Substitutions in a minibinder against PurS

The target is the phosphoribosylformylglycinamidine synthase subunit PurS from Propionibacteriaceae.

Target sequence: MGFFSRSKSNKSADNNKSSQQEQVAPGQVSETDRAKRVVVNVMPKPEILDPQGKAVSASLRRLGYEGLSVRQGKRFEIEVEGEITDERLEQIRHAAETLLANTVIEKFDVTVEMA

Starting binder sequence: SLVDLARKLKKQHLDLIAEARGNPNFDSEDYIREVLKYINKFLEAAEAGRIEEAYMYGEKSNDAYMFLKWGLAASQ

Here is the predicted structure of the unmutated complex.
Amino acid sequence: MGFFSRSKSNKSADNNKSSQQEQVAPGQVSETDRAKRVVVNVMPKPEILDPQGKAVSASLRRLGYEGLSVRQGKRFEIEVEGEITDERLEQIRHAAETLLANTVIEKFDVTVEMA
Amino acid sequence: SLVDLARKLKKQHLDLIAEARGNPNFDSEDYIREVLKYINKFLEAAEAGRIEEAYMYGEKSNDAYMFLKWGLAASQ
Repeated sequence: MGFFSRSKSNKSADNNKSSQQEQVAPGQVSETDRAKRVVVNVMPKPEILDPQGKAVSASLRRLGYEGLSVRQGKRFEIEVEGEITDERLEQIRHAAETLLANTVIEKFDVTVEMA
Repeated sequence: SLVDLARKLKKQHLDLIAEARGNPNFDSEDYIREVLKYINKFLEAAEAGRIEEAYMYGEKSNDAYMFLKWGLAASQ
């Protein structure tokens, strides 16, 4: 198995989100608030076998971690210029449905997170 | 059934391929080659009852499909 799935490409965005970034002035939960973003998590639907998760589960069992079952997905972290409004979230949900997930075999959710 | 899923996904993939080939501004053939390679392996494994192998190829096919889709979207 070697290595976790699409693993590598996943990190091509080494564009590090500066994830905590920038702590800023007083009151500083800040205007730049790089900690605040929209996240789209894409997972295989429950009825779809996840071969990478199955491989990880088997490896954990071989290493002595019993009773664990693993499923793998994709996480998209989306910085939004300006305020994250309900209208913005609907736009992002539409993008997720049409560009980030294949809804024949995948499901997704859209959340707002503080980094 | 897994064969029915593979056929449904192959139709989905072929529809995107047709759209991509219809776009003169998008150099899509390498992407299309990857999509076709894995969707056909998915269907073959599903038809043979090799379930885990089929899902492995299905995952690879879906990755290729998404790359084709993103490339097409970026070309507009």

All structures and binding outcomes here are computed predictions, not measurements.

Step 1. The predicted outcome of N62Y for engagement of the target is a loss. Asn62, on the binder's third helix, hydrogen-bonds to target Asn102 and Glu106. Tyrosine keeps the Glu106 bond and adds one to Lys74, but gives up the bond to Asn102. The pose shifts, and binder Glu52 loses its salt bridge to target Lys54, suggesting that the ring fits only by displacing the binder. Asn62 stays.

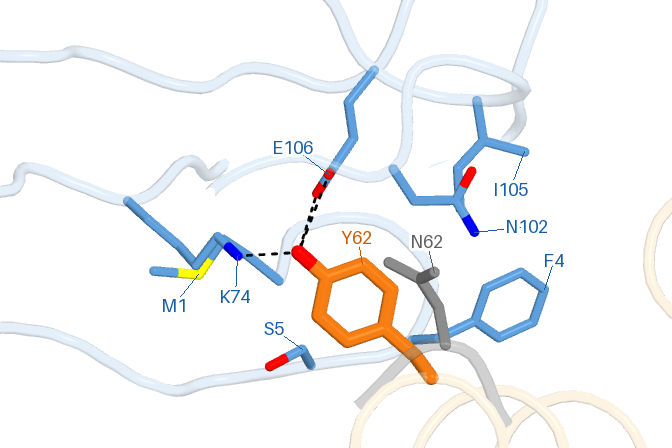
N62Y near target Lys74, Asn102, Ile105 and Glu106, with the old side chain gray, the new one orange and target residues blue. Each close-up shows one of several predicted models, with close polar atoms joined by dashes; the discussion ignores those that don't recur across predictions.

Step 2. If we introduce E59F, we see tighter predicted binding. Glu59, also on the third helix, touches target Pro51 but lies close to the like charge of Asp50. Phenylalanine removes that charge and rests against Pro44, Ile48 and Pro51. Relief of repulsion and added nonpolar contact probably both contribute. This variant becomes the best design so far.

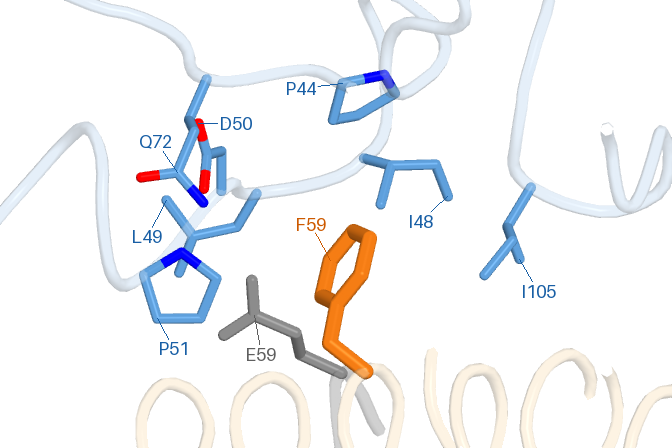
E59F among target Pro44, Ile48, Asp50 and Pro51.

Step 3. What the L5D, Q12L, M66R variant does to predicted binding, relative to the best design so far, is reduce it sharply. On the binder's first helix, Leu5 contacts target Ile105 and Gln12 hydrogen-bonds to Asn102; on the third, Met66 covers target Leu99, Leu100 and Ala101. The variant has no reliable pose. Charging nonpolar contacts while removing a hydrogen-bonding group is a plausible cause, although the effects cannot be separated. None is kept.

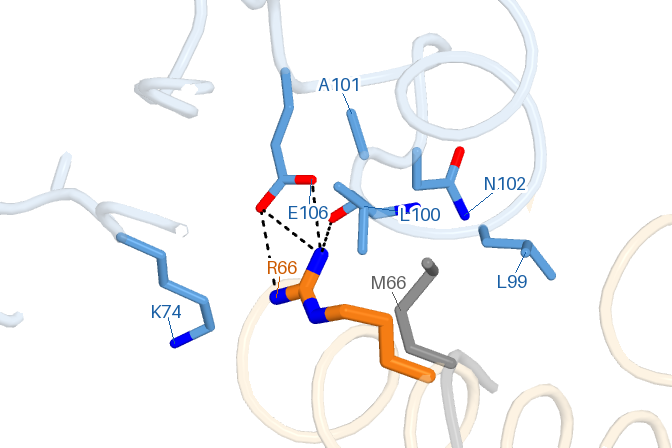
M66R beside target Leu99, Leu100, Ala101 and Asn102.

Step 4. The predicted outcome of L5K, F59M and N62D together is a large loss. The binder can no longer be placed with confidence. Lysine brings a charge to the contact with target Ile105, methionine replaces the ring against Pro44, Ile48 and Pro51, and aspartate puts an acid where asparagine bonded to Glu106. Any of these could contribute, and all are discarded.

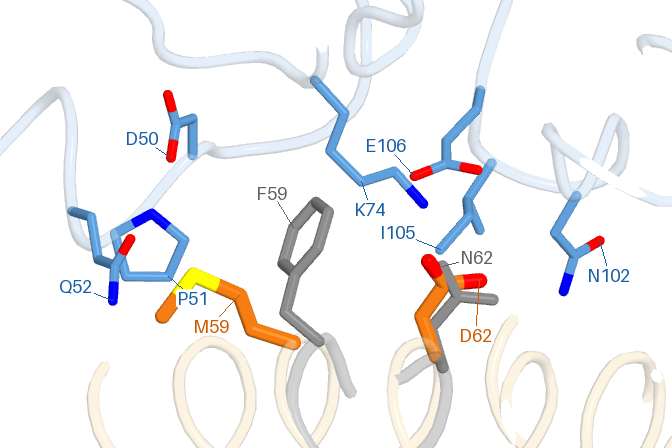
F59M and N62D, with the variant laid onto the earlier pose, near target Pro51, Asn102 and Glu106.

Step 5. If we introduce I51L, E52Q and Y55N, we see much looser predicted binding. Early in the binder's third helix, Ile51 only grazes target Leu49, and leucine makes no lasting contact. Gln52 cannot form the salt bridge that Glu52 makes with target Lys54. Asn55 retains only Leu49 from the Ile48, Leu49 and Pro51 surface that Tyr55 covers. The combined thinning of this edge of the interface likely explains the drop, and the set is dropped.

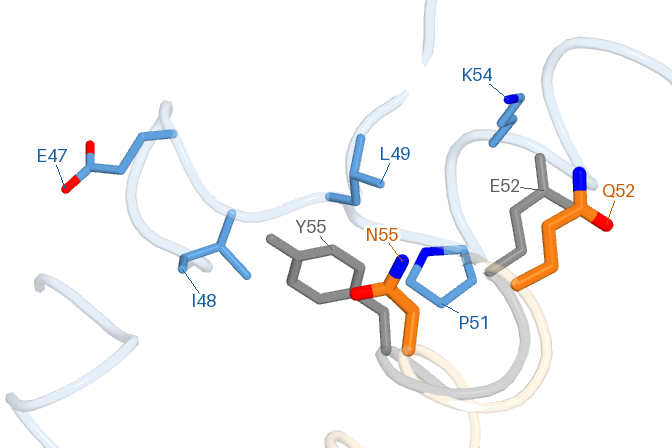
Y55N and E52Q facing target Ile48, Leu49, Pro51 and Lys54.

Step 6. The D4E, K37R, F59E variant reduces predicted binding. Binder positions 4 and 37, on the first and second helices, make no sustained target contact before or after. The restored Glu59 merely brushes target Pro51 and Gln52, leaving Pro44 and Ile48 without the ring. In light of step 2, this reversal is the likely cause. The best design so far is unchanged.

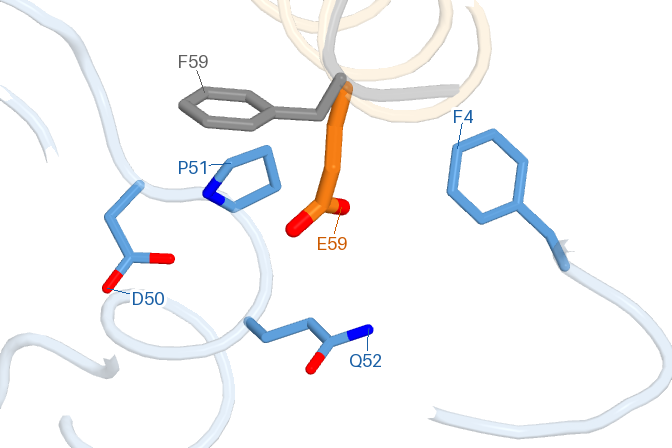
F59E near target Asp50, Pro51 and Gln52, with the old binder laid onto the new pose.

Step 7. The predicted outcome of L9I is essentially no change. Leu9, on the binder's first helix, lies against target Val104, and isoleucine touches both Val104 and Ile105. These nonpolar loop residues appear to accept either isomer, and the added contact brings no evident benefit. Leu9 is retained.

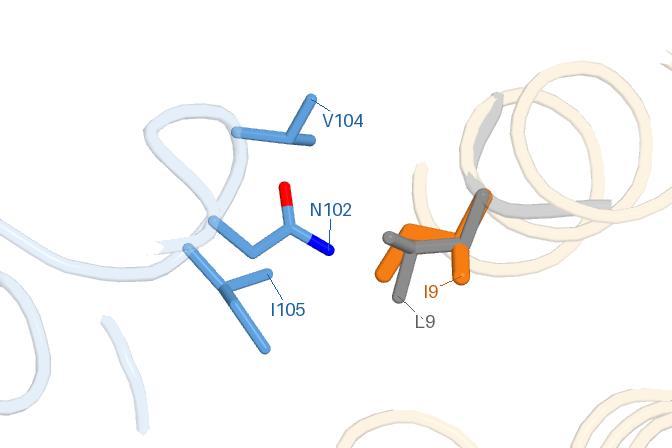
L9I beside target Val104 and Ile105.

Step 8. If we introduce K8T, F42M and M66F, we see tighter predicted binding. Binder Thr8 contacts target Val104 as Lys8 did, and position 42, on the second helix, stays clear of the target. Phe66 keeps methionine's contacts with target Leu99, Leu100 and Ala101 and extends to Asn102. A broad, rigid ring may cover this patch better, but no variant isolates its effect. All three substitutions pass into the best design so far.

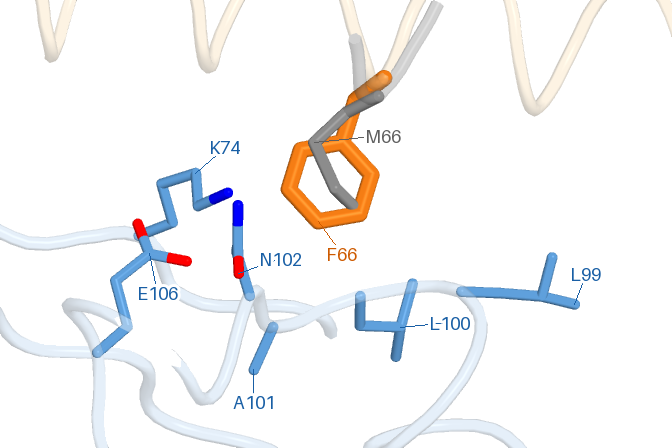
M66F against target Leu99, Leu100, Ala101 and Asn102.

Step 9. The G22A variant does essentially nothing to predicted binding. Neither glycine nor alanine at this position in the binder's first helix engages the target. Alanine generally favors helices more than glycine does, but no benefit shows here, and Gly22 remains.

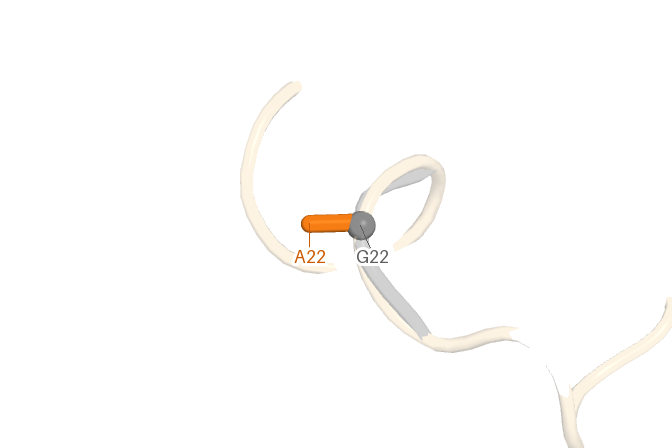
G22A, with the old binder laid onto the new pose and no target residue close enough to draw.

Step 10. The predicted outcome of L5F, F59E and F66Q together is a large loss. Binder Phe5 keeps target Ile105 and reaches Ile48. Glu59, however, forfeits the ring's nonpolar contacts and again sits near target Asp50, while Gln66 trades coverage of Leu99 through Asn102 for a hydrogen bond to the Leu100 backbone. Binder Thr8, Leu9 and Tyr55 also lose contacts. The new interactions apparently cannot offset the loss of both rings, and the variant is set aside.

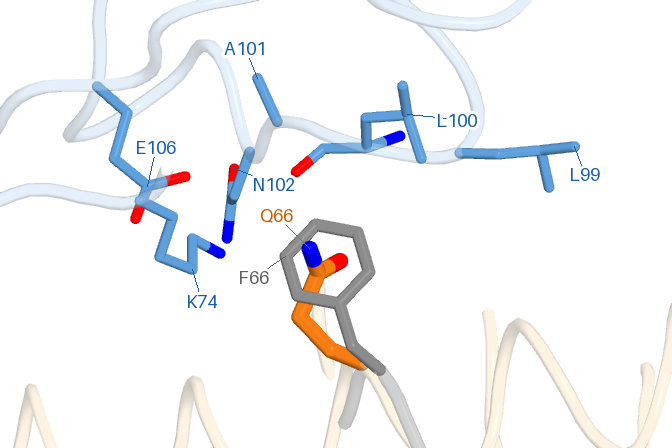
F66Q near target Leu99, Leu100, Ala101 and Asn102.

Step 11. If we introduce E29R, M56E and W70V, we see steady predicted binding. Binder position 29 remains away from the target, and Glu56 touches target Pro51 as Met56 did. Trp70, late in the third helix, contacts target Phe76 and hydrogen-bonds to the Leu99 backbone, whereas valine only skims Leu99. Binder Lys69 gains a bond to that backbone, which may compensate, although Glu52, Asn62 and Phe66 each shed an interaction. The contacts do not fully explain the neutral result. None of the substitutions is adopted.

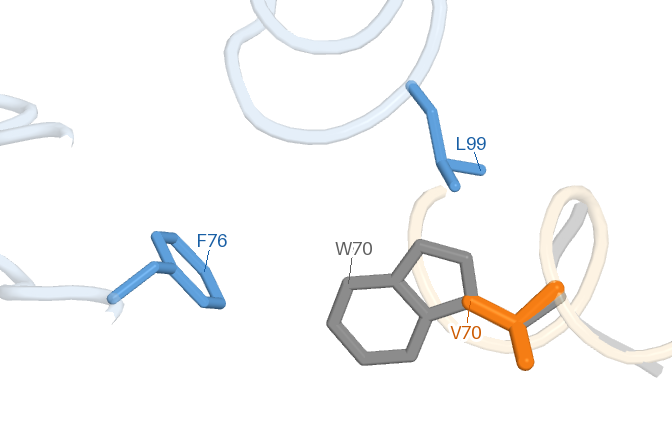
W70V beside target Phe76 and Leu99.

Step 12. The E52D variant leaves predicted binding about the same. The shorter aspartate gives up the binder's nonpolar contact with target Leu49 and Lys54 but preserves the salt bridge to Lys54. This suggests that charge matters more than length at this position. Glu52 is kept.

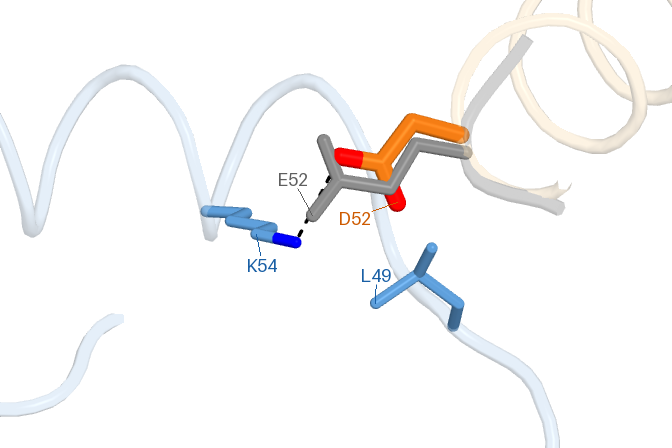
E52D near target Leu49 and Lys54.

Step 13. The predicted outcome of Y65P is a large loss. Binder Tyr65 has only marginal contact with target Asn102, yet the variant yields no dependable pose. Proline lacks the backbone hydrogen a helix needs, so it probably distorts the third helix between the interface residues Asn62 and Phe66. Tyr65 stays.

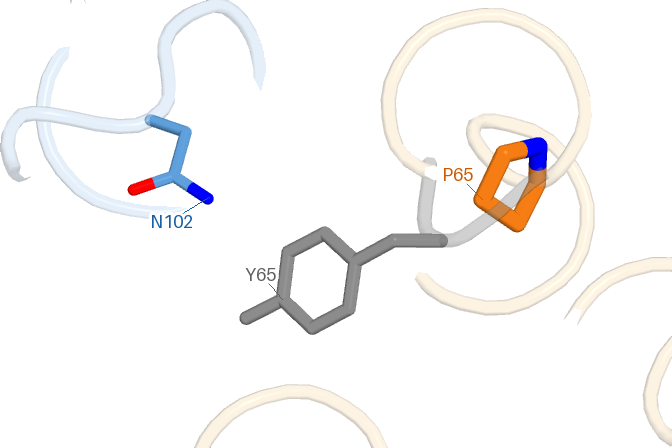
Y65P near target Asn102.

Step 14. If we introduce M56E alone, we see steady predicted binding. Both side chains at this third-helix position touch target Pro51, in agreement with step 11. Glutamate is thus tolerated at binder position 56 although disfavored at 59, perhaps because it keeps the existing contact without crowding target Asp50. Met56 is retained.

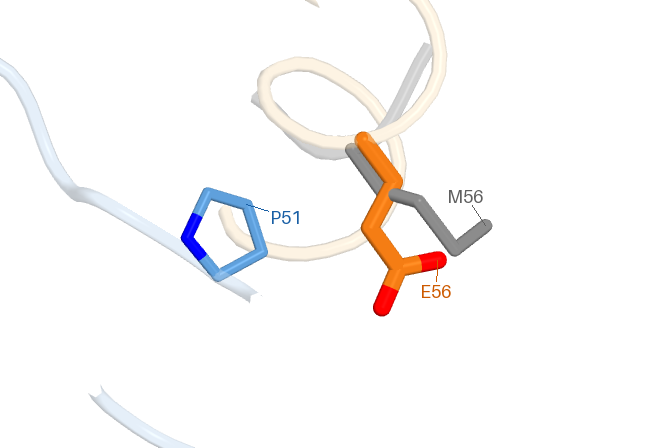
M56E beside target Pro51.

Step 15. The N62Y variant, now made with Phe59 and Phe66 present, reduces predicted binding sharply. Binder Asn62 bonds to target Asn102 and Glu106 and lies against Ile105, while the tyrosine variant has no trustworthy pose. The direction matches step 1, and the flanking rings may leave even less room for a bulky residue. Asn62 again stays.

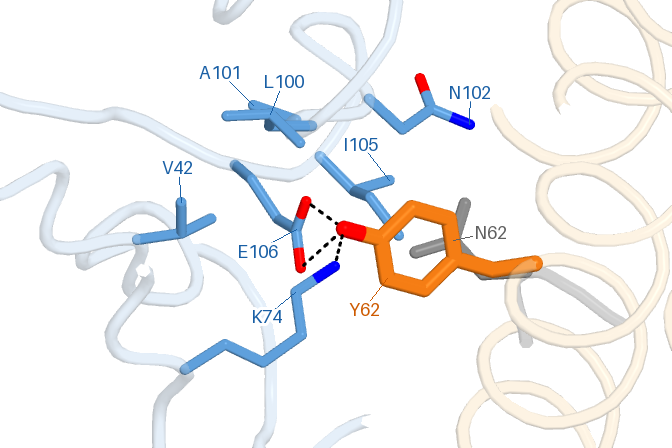
N62Y among target Lys74, Asn102, Ile105 and Glu106.

Step 16. The predicted outcome of L5K, F59S and F66N together is a large loss. No binding arrangement is modelled with confidence. The substitutions put charged or small polar side chains opposite target Ile105, the Pro44, Ile48 and Pro51 patch, and Leu99 through Ala101. Removing so much nonpolar contact is the likely cause, though the individual shares are unknown. All are discarded.

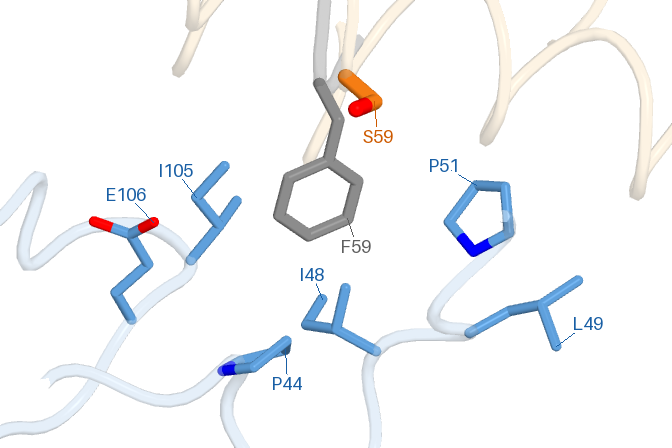
F59S facing target Pro44, Ile48, Pro51 and Ile105.

Step 17. If we introduce L5G, Q12N and E52A, we see much looser predicted binding. Glycine removes the side chain that meets target Ile105, asparagine shortens the one that bonds to Asn102, and alanine cannot pair with Lys54. The pose becomes uncertain, plausibly because the first and third helices lose their holds together. The set is not carried forward.

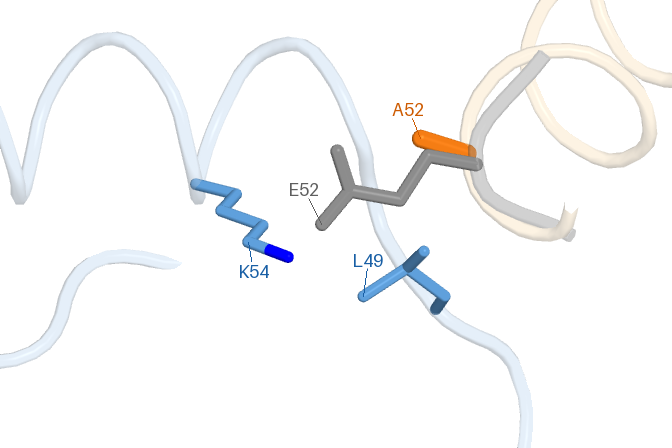
E52A near target Leu49 and Lys54.

Step 18. The F59H variant does essentially nothing to predicted binding. Histidine keeps target Pro44, loses Ile48, Pro51 and Ile105, and gains a hydrogen bond to the Leu49 backbone; binder Thr8 also leaves target Val104. A largely uncharged ring with a polar bond appears able to stand in for a purely nonpolar one. Phe59 is retained.

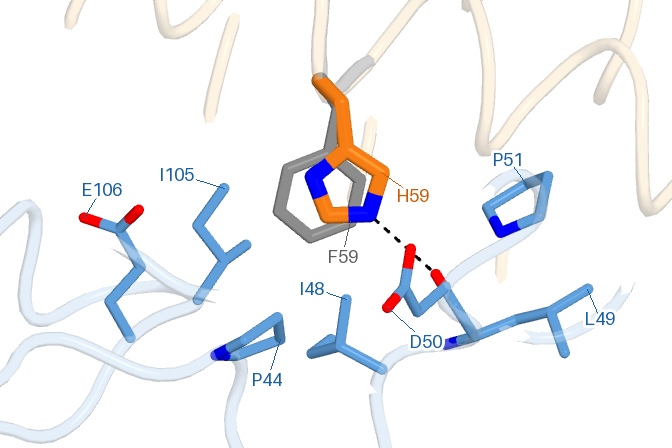
F59H among target Pro44, Ile48, Leu49 and Pro51.

The best design overall is that of step 8, which carries K8T, F42M, E59F and M66F. It has a confidently modelled interface and is predicted to bind better than the starting design.

Final binder sequence: SLVDLARTLKKQHLDLIAEARGNPNFDSEDYIREVLKYINKMLEAAEAGRIEEAYMYGFKSNDAYFFLKWGLAASQ

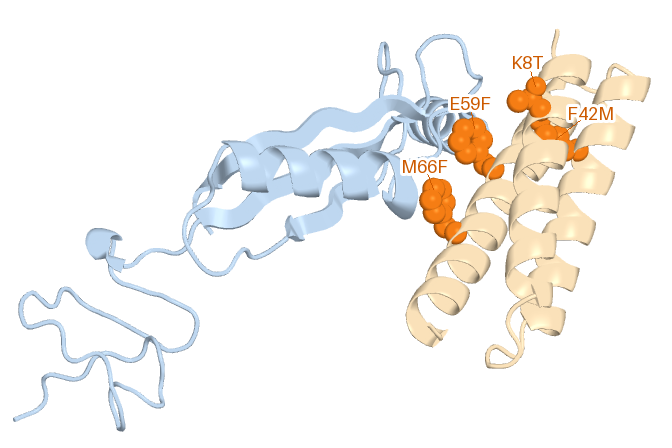
The final complex, with the target pale blue, the binder pale orange and side chains that differ from the start as orange spheres.

The predictions favor an unbroken third helix carrying most of the interface. Binder position 59 suits a ring, phenylalanine or histidine, facing the target's Pro44 to Pro51 region. Position 62 suits a compact asparagine that bonds to target Asn102 and Glu106. Evidence from combined substitutions also favors phenylalanine at 66 over target Leu99 through Ala101, tyrosine at 55 over Ile48 and Leu49, and an acid of either length at 52 opposite Lys54.

On the binder's first helix, the favored design sets Leu5, Thr8 and Leu9 against target Val104 and Ile105, with Gln12 bonding to Asn102, although Leu5 and Gln12 are never varied alone. Binder position 9 accepts isoleucine, 56 accepts glutamate, and Trp70 appears replaceable. The predictions disfavor glutamate at 59 near target Asp50, tyrosine at 62, proline at 65, and combinations that exchange the main nonpolar contacts for charged or small polar side chains.